Mutations in a minibinder against a Desulfuromonas thiophila response regulator

The target was a response regulator receiver domain-containing protein from Desulfuromonas thiophila.

Target sequence: MNSTLDVLITRAENRTATQEEQLHQLARQTGGRPLSVANLAEAVSALRNCDQPIVLLSERFDRSSALEMIRLLRQCNRRVRIILLADTDNVSFLRQARSAGIFYHALEPRSEEDLAELKLALHSAVEQCHEQQQAEQREHRLWRHLATALG

Starting binder sequence: MRRPVDHDEVADYLAELFAIRGSDPDGYPATFKEQFLFQAGFDVDSLSDEELAEIMREAAEIYRRRNA

Predicted complex (target, then binder):
């Protein structure tokens, strides 16, 4: 693994320090580098400096609606993978979030089962980032070979 | 390109997925079940809420039959 993937962890008012540390540990366990962001301005700044960031987006991160936040983060970095930490079992809302560009949704973790589901989602996002990097590297090598052969 | 949705195929997929996971589909939120289908490549956005609910009921019935 040649590059570390940043995992931005957005704050939530009702998250305990223990829960916050659990999220950091989860990011490390999947091979990412956890980065806490306290507000939307910090998140935007961090996104501009990352290649393929993963964002654990709390539904309650900012006064802005979750959909507005998702759209903004996508505009800041088109390669972002957003995992929405939701408090709702509302398929219509989650379909809108998917249309806005999230990678996946999970629950704000309160139990070991919640953490296990989030771990699977995060692992999937990390694997997809690596697969995309590998595909881009293969394509780049192919074009280099073709340029040499035609050269 | 997403896979077209055949209701029986999709219900069977969900039932088998939950059997492999060792979990009762009735214990999972509808949002997770819909998401599992999306991740499997199905064109779930074409489904109405009523179609989704019907598929999920059928999947639970298949699961119960196979795991009774």
């Amino acid at each position: 693994m040649n590059s570390t993937l940043d995992v931005l962890i957005t704050r939530a008012e009702n998250r305990t320090a223990t829960q916050e540390e659990q999220l950091h540990q989860l990011a490390r366990q999947t091979g990412g580098r956890p980065l806490s962001v306290a507000n939307l301005a910090e998140a935007v700044s961090a996104l501009r400096n990352c290649d393929q960031p993963i964002v654990l987006l709390s539904e309650r991160f900012d006064r802005s609606s979750a959909l507005e936040m998702i759209r903004l983060l996508r505009q800041c970095n088109r390669r972002v993978r957003i995992i929405l930490l939701a408090d709702t079992d509302n398929v219509s809302f989650l379909r809108q979030a998917r249309s806005a560009g999230i990678f996946y949704h999970a629950l704000e973790p309160r139990s070991e089962e919640d953490l296990a589901e989030l771990k699977l989602a995060l692992h999937s996002a990390v694997e997809q980032c690596h697969e995309q990097q590998q595909a881009e590297q293969r394509e780049h090598r192919l074009w280099r070979h073709l340029a040499t052969a035609l050269g | 390109m997403r896979r077209p949705v055949d209701h029986d195929e999709v219900a069977d997929y969900l039932a088998e997925l939950f059997a492999i996971r060792g979990s009762d589909p009735d214990g999972y939120p509808a949002t997770f079940k819909e998401q599992f289908l999306f991740q499997a490549g199905f064109d779930v956005d074409s489904l109405s809420d009523e179609e989704l609910a019907e598929i999920m009921r059928e999947a639970a019935e298949i699961y119960r039959r196979r795991n009774a």

All structures and binding effects here were predicted rather than measured, and they may be mistaken.

Candidate 1. T31E replaced a threonine near the start of the binder's second helix. T31 had rested against target D89, N90, V91 and L94, with hydrogen bonds to H105 and, through the backbone, to D89. Once T31E was introduced, the predicted interaction weakened sharply, and the starting design remained the running best. The complex could not be modelled reliably. A longer, negatively charged side chain was probably a poor fit between acidic D89 and hydrophobic V91 and L94.

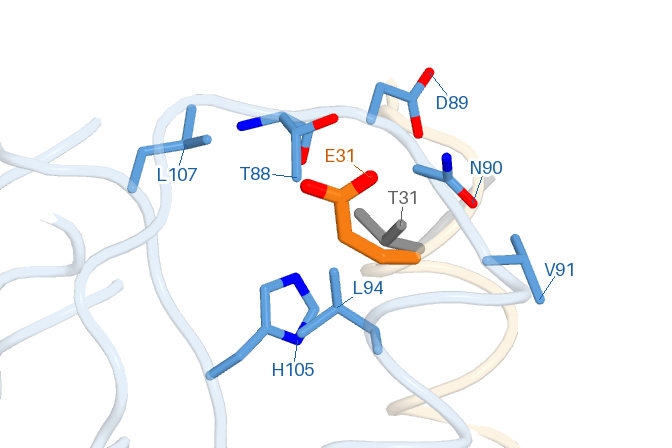
T31E laid onto the earlier design's pose near target D89, V91, L94 and H105, with the old side chain gray, the new one orange and the target's residues blue. Dashes in these pictures mark polar contacts in a single prediction; some don't hold up in repeat predictions, and the text doesn't count them.

Candidate 2. A30G removed the methyl group from the binder residue that opened the second helix and made a backbone hydrogen bond to target D89. With A30G, the binder was predicted to grip the target far worse, and the mutation was dropped. No dependable binding arrangement emerged. Glycine can make the same backbone bond, so its flexibility may have been the cause, loosening the helical turn that presented this position and T31 to the target.

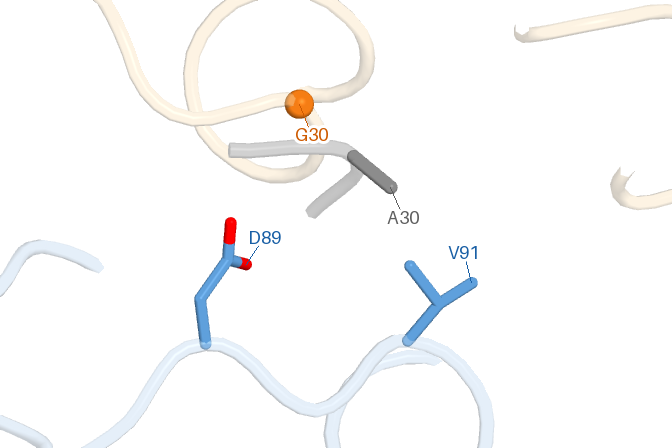
A30G beside target D89 and V91.

Candidate 3. V44D/L47D/L52Y changed two residues in the loop after the binder's second helix and one in its third helix. V44 and L47 had made backbone hydrogen bonds to target R95, while L52 only grazed V91 and R95. For predicted binding, the combination was very harmful, and it was not kept. The binder's position became uncertain. Aspartates might seem natural partners for an arginine, but the hydrophobic side chains they replaced may have held the loop's backbone in shape. No single mutation could be blamed.

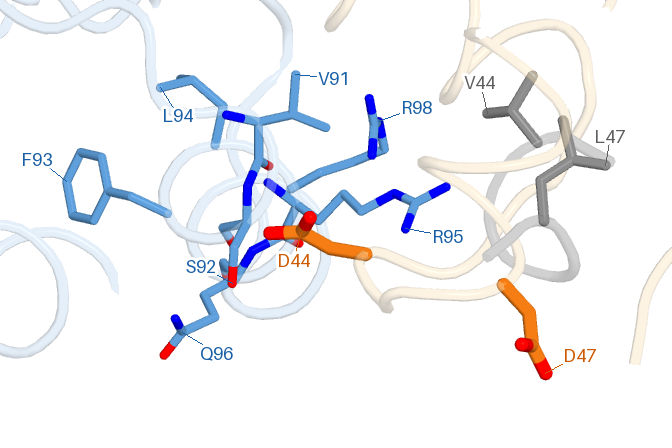
V44D and L47D laid onto the earlier design's pose near target V91, L94, R95 and R98.

Candidate 4. Q35Y/F36L/L52M altered the binder's second and third helices. Q35 had lain against Y104 and H105 on a target strand, hydrogen bonding to H105 and its backbone. F36 had only brushed target Y104 and E117, and L52 was similarly marginal. Once these mutations were introduced, the modelled interaction became much weaker, so the running best stood. There was no reliable complex to inspect. Tyrosine may have been too bulky to take over the glutamine's bonds, although the other two mutations could also have disturbed the binder's own packing.

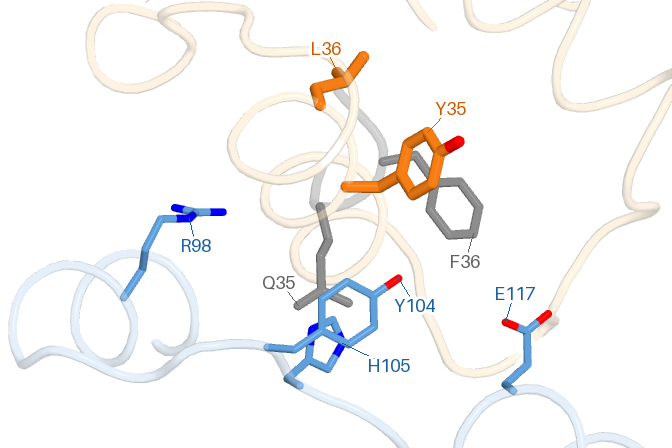
Q35Y and F36L laid onto the earlier design's pose near target R98, Y104, H105 and E117.

Candidate 5. A30K/E34K/L52T put two lysines into the binder's second helix and shortened the peripheral L52. A30 had supplied a backbone bond to target D89, and E34 had touched V91 and formed salt bridges with R95 and R98. With this set, the predicted grip was far poorer, and it was discarded. The binder could not be placed with confidence. Reversing the charge opposite two arginines was the most obvious suspect, but E34K was not tested alone.

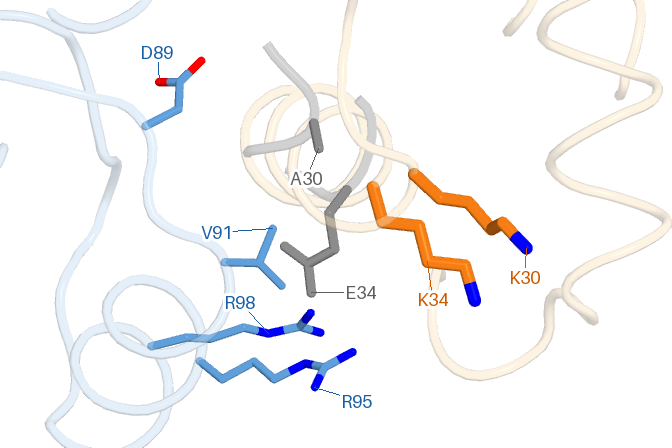
E34K and A30K with target D89, V91, R95 and R98.

Candidate 6. Q35E exchanged the binder's amide beside target Y104 and H105 for a carboxylate of nearly the same shape. For predicted binding, Q35E was harmful, and the starting design stayed in place. The modelled arrangement was unreliable. An amide both donates and accepts hydrogen bonds, whereas a charged glutamate only accepts them, so the bonding to the backbone of target H105 may have required a donor.

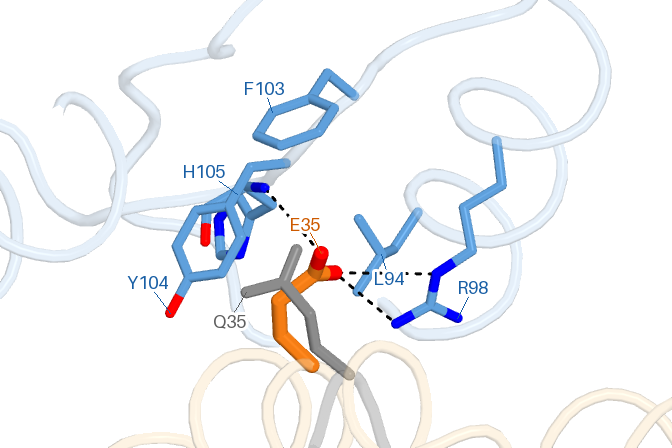
Q35E near target R98, Y104 and H105.

Candidate 7. Q35S put a small hydroxyl side chain in place of the same binder glutamine, the partner of target Y104 and H105. Once Q35S was introduced, the computed interaction weakened, and the mutation was set aside. Again, no trustworthy complex was obtained. Serine can donate a hydrogen bond, but it was probably too short to reach the target strand.

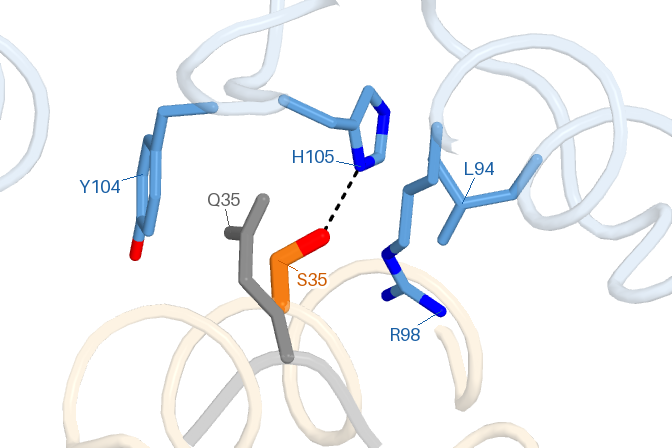
Q35S near target R98, Y104 and H105.

Candidate 8. F38I replaced an aromatic residue in the binder's second helix that had lain against target R98. With F38I, the binder was expected to hold the target much less well, and the running best was unchanged. Its placement on the target was uncertain. A flat ring can stack against arginine and attract its positive charge, an interaction that a branched aliphatic side chain would probably not reproduce.

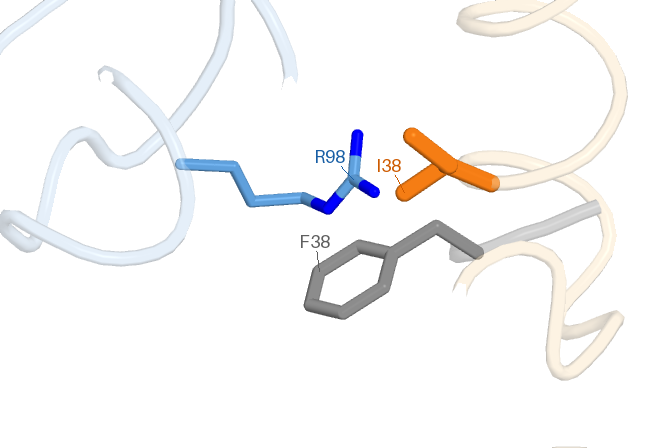
F38I beside target R98.

Candidate 9. P29K/T31H/Q35Y changed the binder's second helix and the loop residue just before it. P29 had made only glancing contact with target D89, T31 had occupied the site between D89, L94 and H105, and Q35 had bonded to H105. For predicted binding, the trio was strongly detrimental, and it was not carried forward. No convincing complex was found. Two larger rings may have crowded sites suited to compact polar groups, and losing proline may have loosened the loop, but these effects could not be separated.

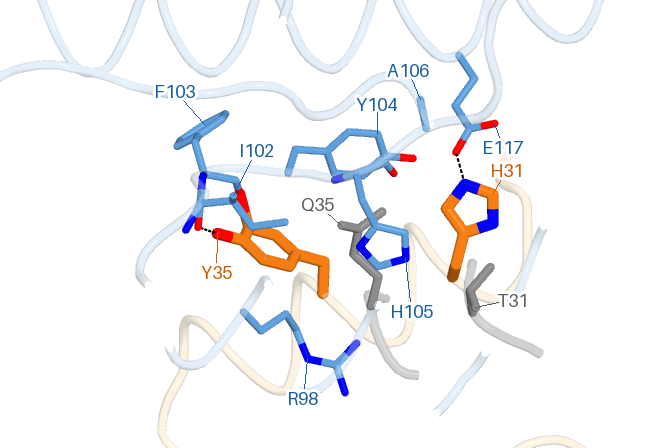
T31H and Q35Y near target R98, Y104, H105 and E117.

Candidate 10. Q35N shortened the binder's side chain at target Y104 and H105 by one methylene group while keeping its amide. Once Q35N was introduced, the predicted interaction strengthened greatly, and this candidate became the running best. N35 kept the contact with Y104 and the bond to the H105 backbone, gave up the other H105 contacts, and formed hydrogen bonds to target R98, Y104 and E117. Binder T31 gained a further bond to D89 and lost its bond to H105, while binder R21 and Y28 lost their links to E117. Taken with the glutamate and serine results, this suggested that the site favored a neutral amide, and that the shorter one was better placed to bond with several neighbors.

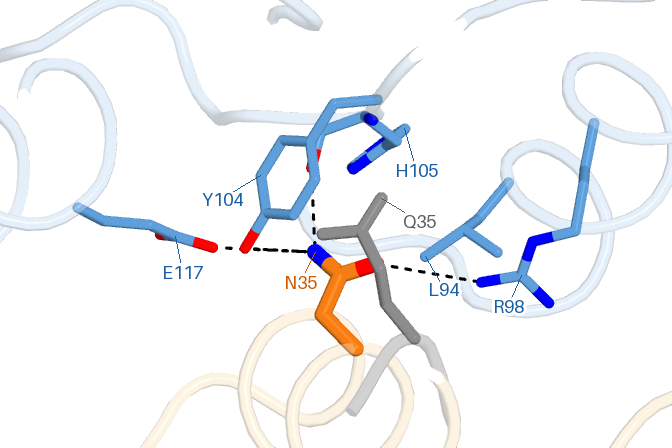
Q35N among target R98, Y104, H105 and E117.

Candidate 11. S46D, made on the Q35N design, added a negative charge at a binder loop position that had no consistent contact with the target. With S46D, the modelled grip was far worse, so Q35N alone was retained. The complex could no longer be modelled with confidence, and direct contacts did not explain why. An extra acid next to binder D45 may have distorted the loop that held target R95 and R98.

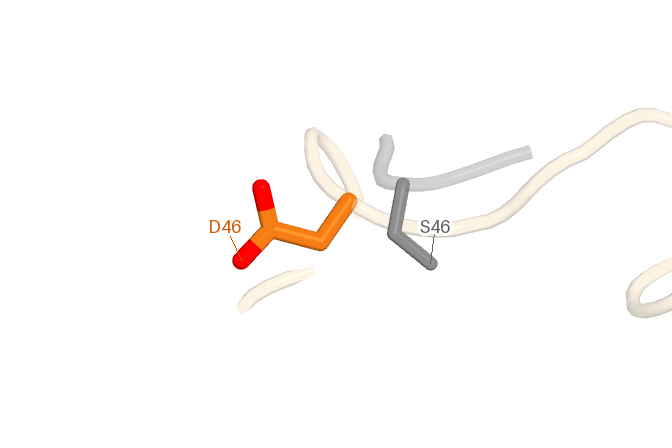
S46D, with no target residue close enough to be drawn.

Candidate 12. A15P/S23G/A30S changed the binder's first helix, the following loop and the start of its second helix. Neither A15 nor S23 had touched the target consistently, and A30 had made the backbone bond to D89. For predicted binding, the combination was highly beneficial, and all three mutations joined Q35N in the running best. P15 and G23 still made no lasting target contact, and S30 kept the backbone bond. Elsewhere, binder I20 settled against target A116, E117 and L120, while the bond from binder N35 to R98 and the salt bridge from binder D49 to R95 disappeared. Proline and glycine may have reshaped the first helix and loop to bring I20 onto this partly hydrophobic patch, but no mutation could be credited individually.

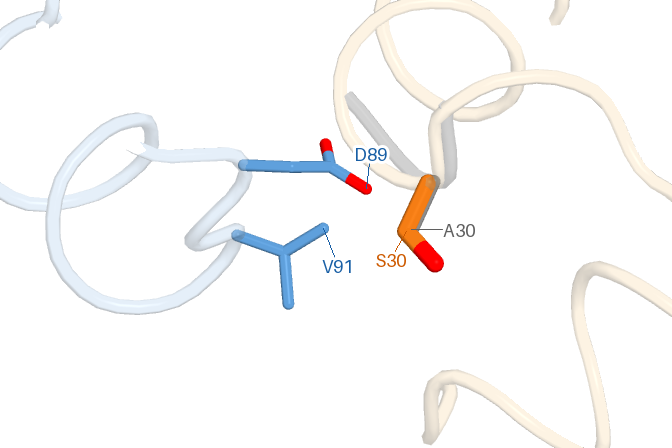
A30S beside target D89 and V91.

Candidate 13. G22N added a side chain to a binder loop residue that had only skimmed target E113. Once G22N was introduced, the predicted interaction persisted essentially unaltered, and the mutation was not adopted. N22 made a backbone hydrogen bond to E113. A bond at the edge of the interface probably gained little over the bonds to water that it replaced.

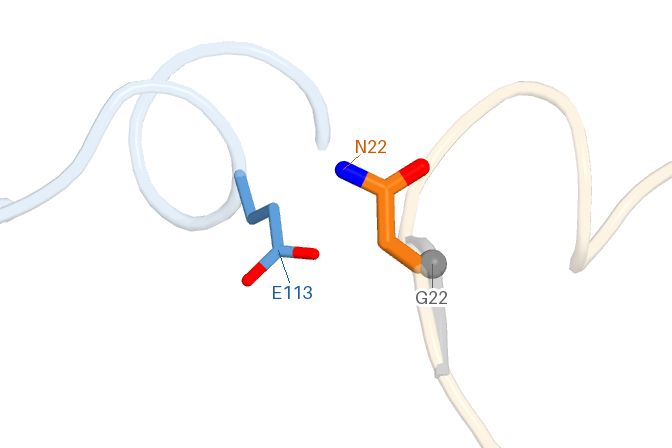
G22N beside target E113.

Candidate 14. F38L put leucine in place of the binder ring that rested on target R98. With F38L, the binder was predicted to grip the target much worse, and phenylalanine was retained. L38 still touched R98, so a simple loss of contact did not account for the result. Together with F38I, it suggested that the aromatic face mattered and that hydrophobicity alone was not enough.

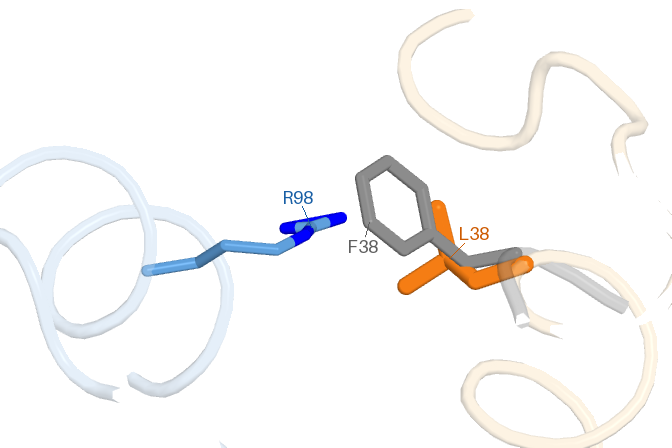
F38L beside target R98, with the old binder laid onto the new pose.

Candidate 15. F32Y added a hydroxyl to a ring in the binder's second helix that, in the running best, lay against target E117. For predicted binding, F32Y was very harmful, and it was left out. Y32 touched target L107, D114 and E117 and hydrogen bonded to D114. Binder P29 also gained contact with D89, Q39 met Y104, and N35 regained its bond to R98. However, binder I20 lost its contacts with A116, E117 and L120. Accommodating the hydroxyl may have displaced I20, at a cost greater than the new contacts repaid.

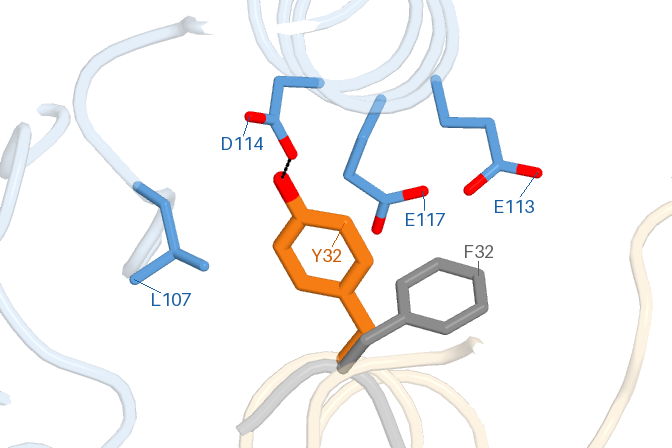
F32Y among target L107, E113, D114 and E117.

Candidate 16. T31H replaced the binder threonine that, in the running best, hydrogen bonded to target D89 and nestled against D89, N90, V91, L94 and H105. Once T31H was introduced, the computed interaction weakened greatly, and the running best was kept. H31 preserved the bonds to D89, added one to E117 and lay against H105 and L107, but no longer touched N90, V91 or L94. Binder P29 also lost contact with L107, and N35 lost its bond to E117. Like glutamate, histidine was probably unable to match threonine's compact fit, and it may have competed with N35 for E117.

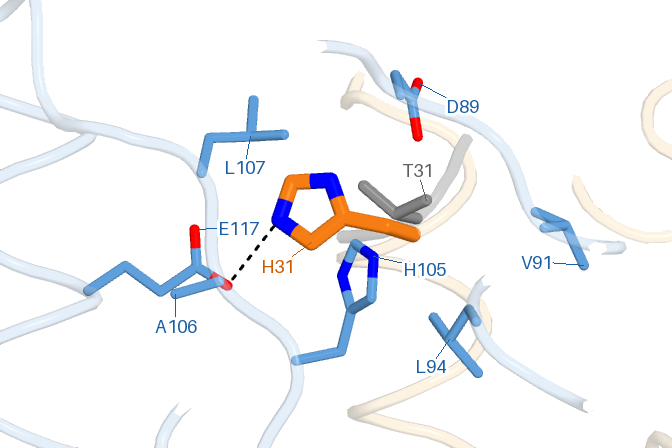
T31H among target D89, V91, L94, H105, L107 and E117.

The best design overall was candidate 12, which carried A15P/S23G/A30S/Q35N. It was predicted to bind far better than the starting design, and its interface was modelled with confidence.

Final binder sequence: MRRPVDHDEVADYLPELFAIRGGDPDGYPSTFKENFLFQAGFDVDSLSDEELAEIMREAAEIYRRRNA

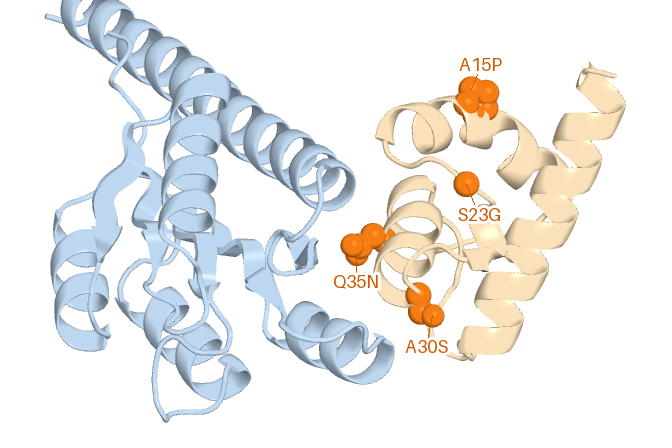
The whole final complex, with the target pale blue, the binder pale orange and the side chains that differ from the start shown as orange spheres.

The predictions favored an interface built around the binder's second helix. Position 31 suited threonine, which bonded to target D89 while fitting against V91 and L94. Position 35 suited a short, neutral amide that reached Y104, the H105 backbone and E117. Position 38 favored an aromatic ring against R98, and position 32 favored phenylalanine over tyrosine beside E117. Alanine or serine at position 30 supported the backbone bond to D89.

On either side, the preferred model paired binder E34 and D45 with the target's R95/R98 patch, bonded the binder backbone at positions 44, 45 and 47 to R95, and linked binder R21 to D114 and E117. None of these binder residues was mutated alone, so their individual worth remained uncertain. Hydrophobic contact from binder I20 to target A116 and L120 also appeared worth preserving, since it arrived with one large predicted gain and vanished with one large predicted loss.

The predictions argued against glycine at binder position 30, glutamate or histidine at 31, tyrosine at 32, glutamate or serine at 35, and aliphatic replacements at 38. Lysine at 34, tyrosine at 35 and aspartates at 44 and 47 were suspect only as parts of combinations, whereas aspartate at 46 was unfavorable by itself. An added hydrogen bond did not reliably improve predicted binding, especially when it came at the expense of existing hydrophobic contacts.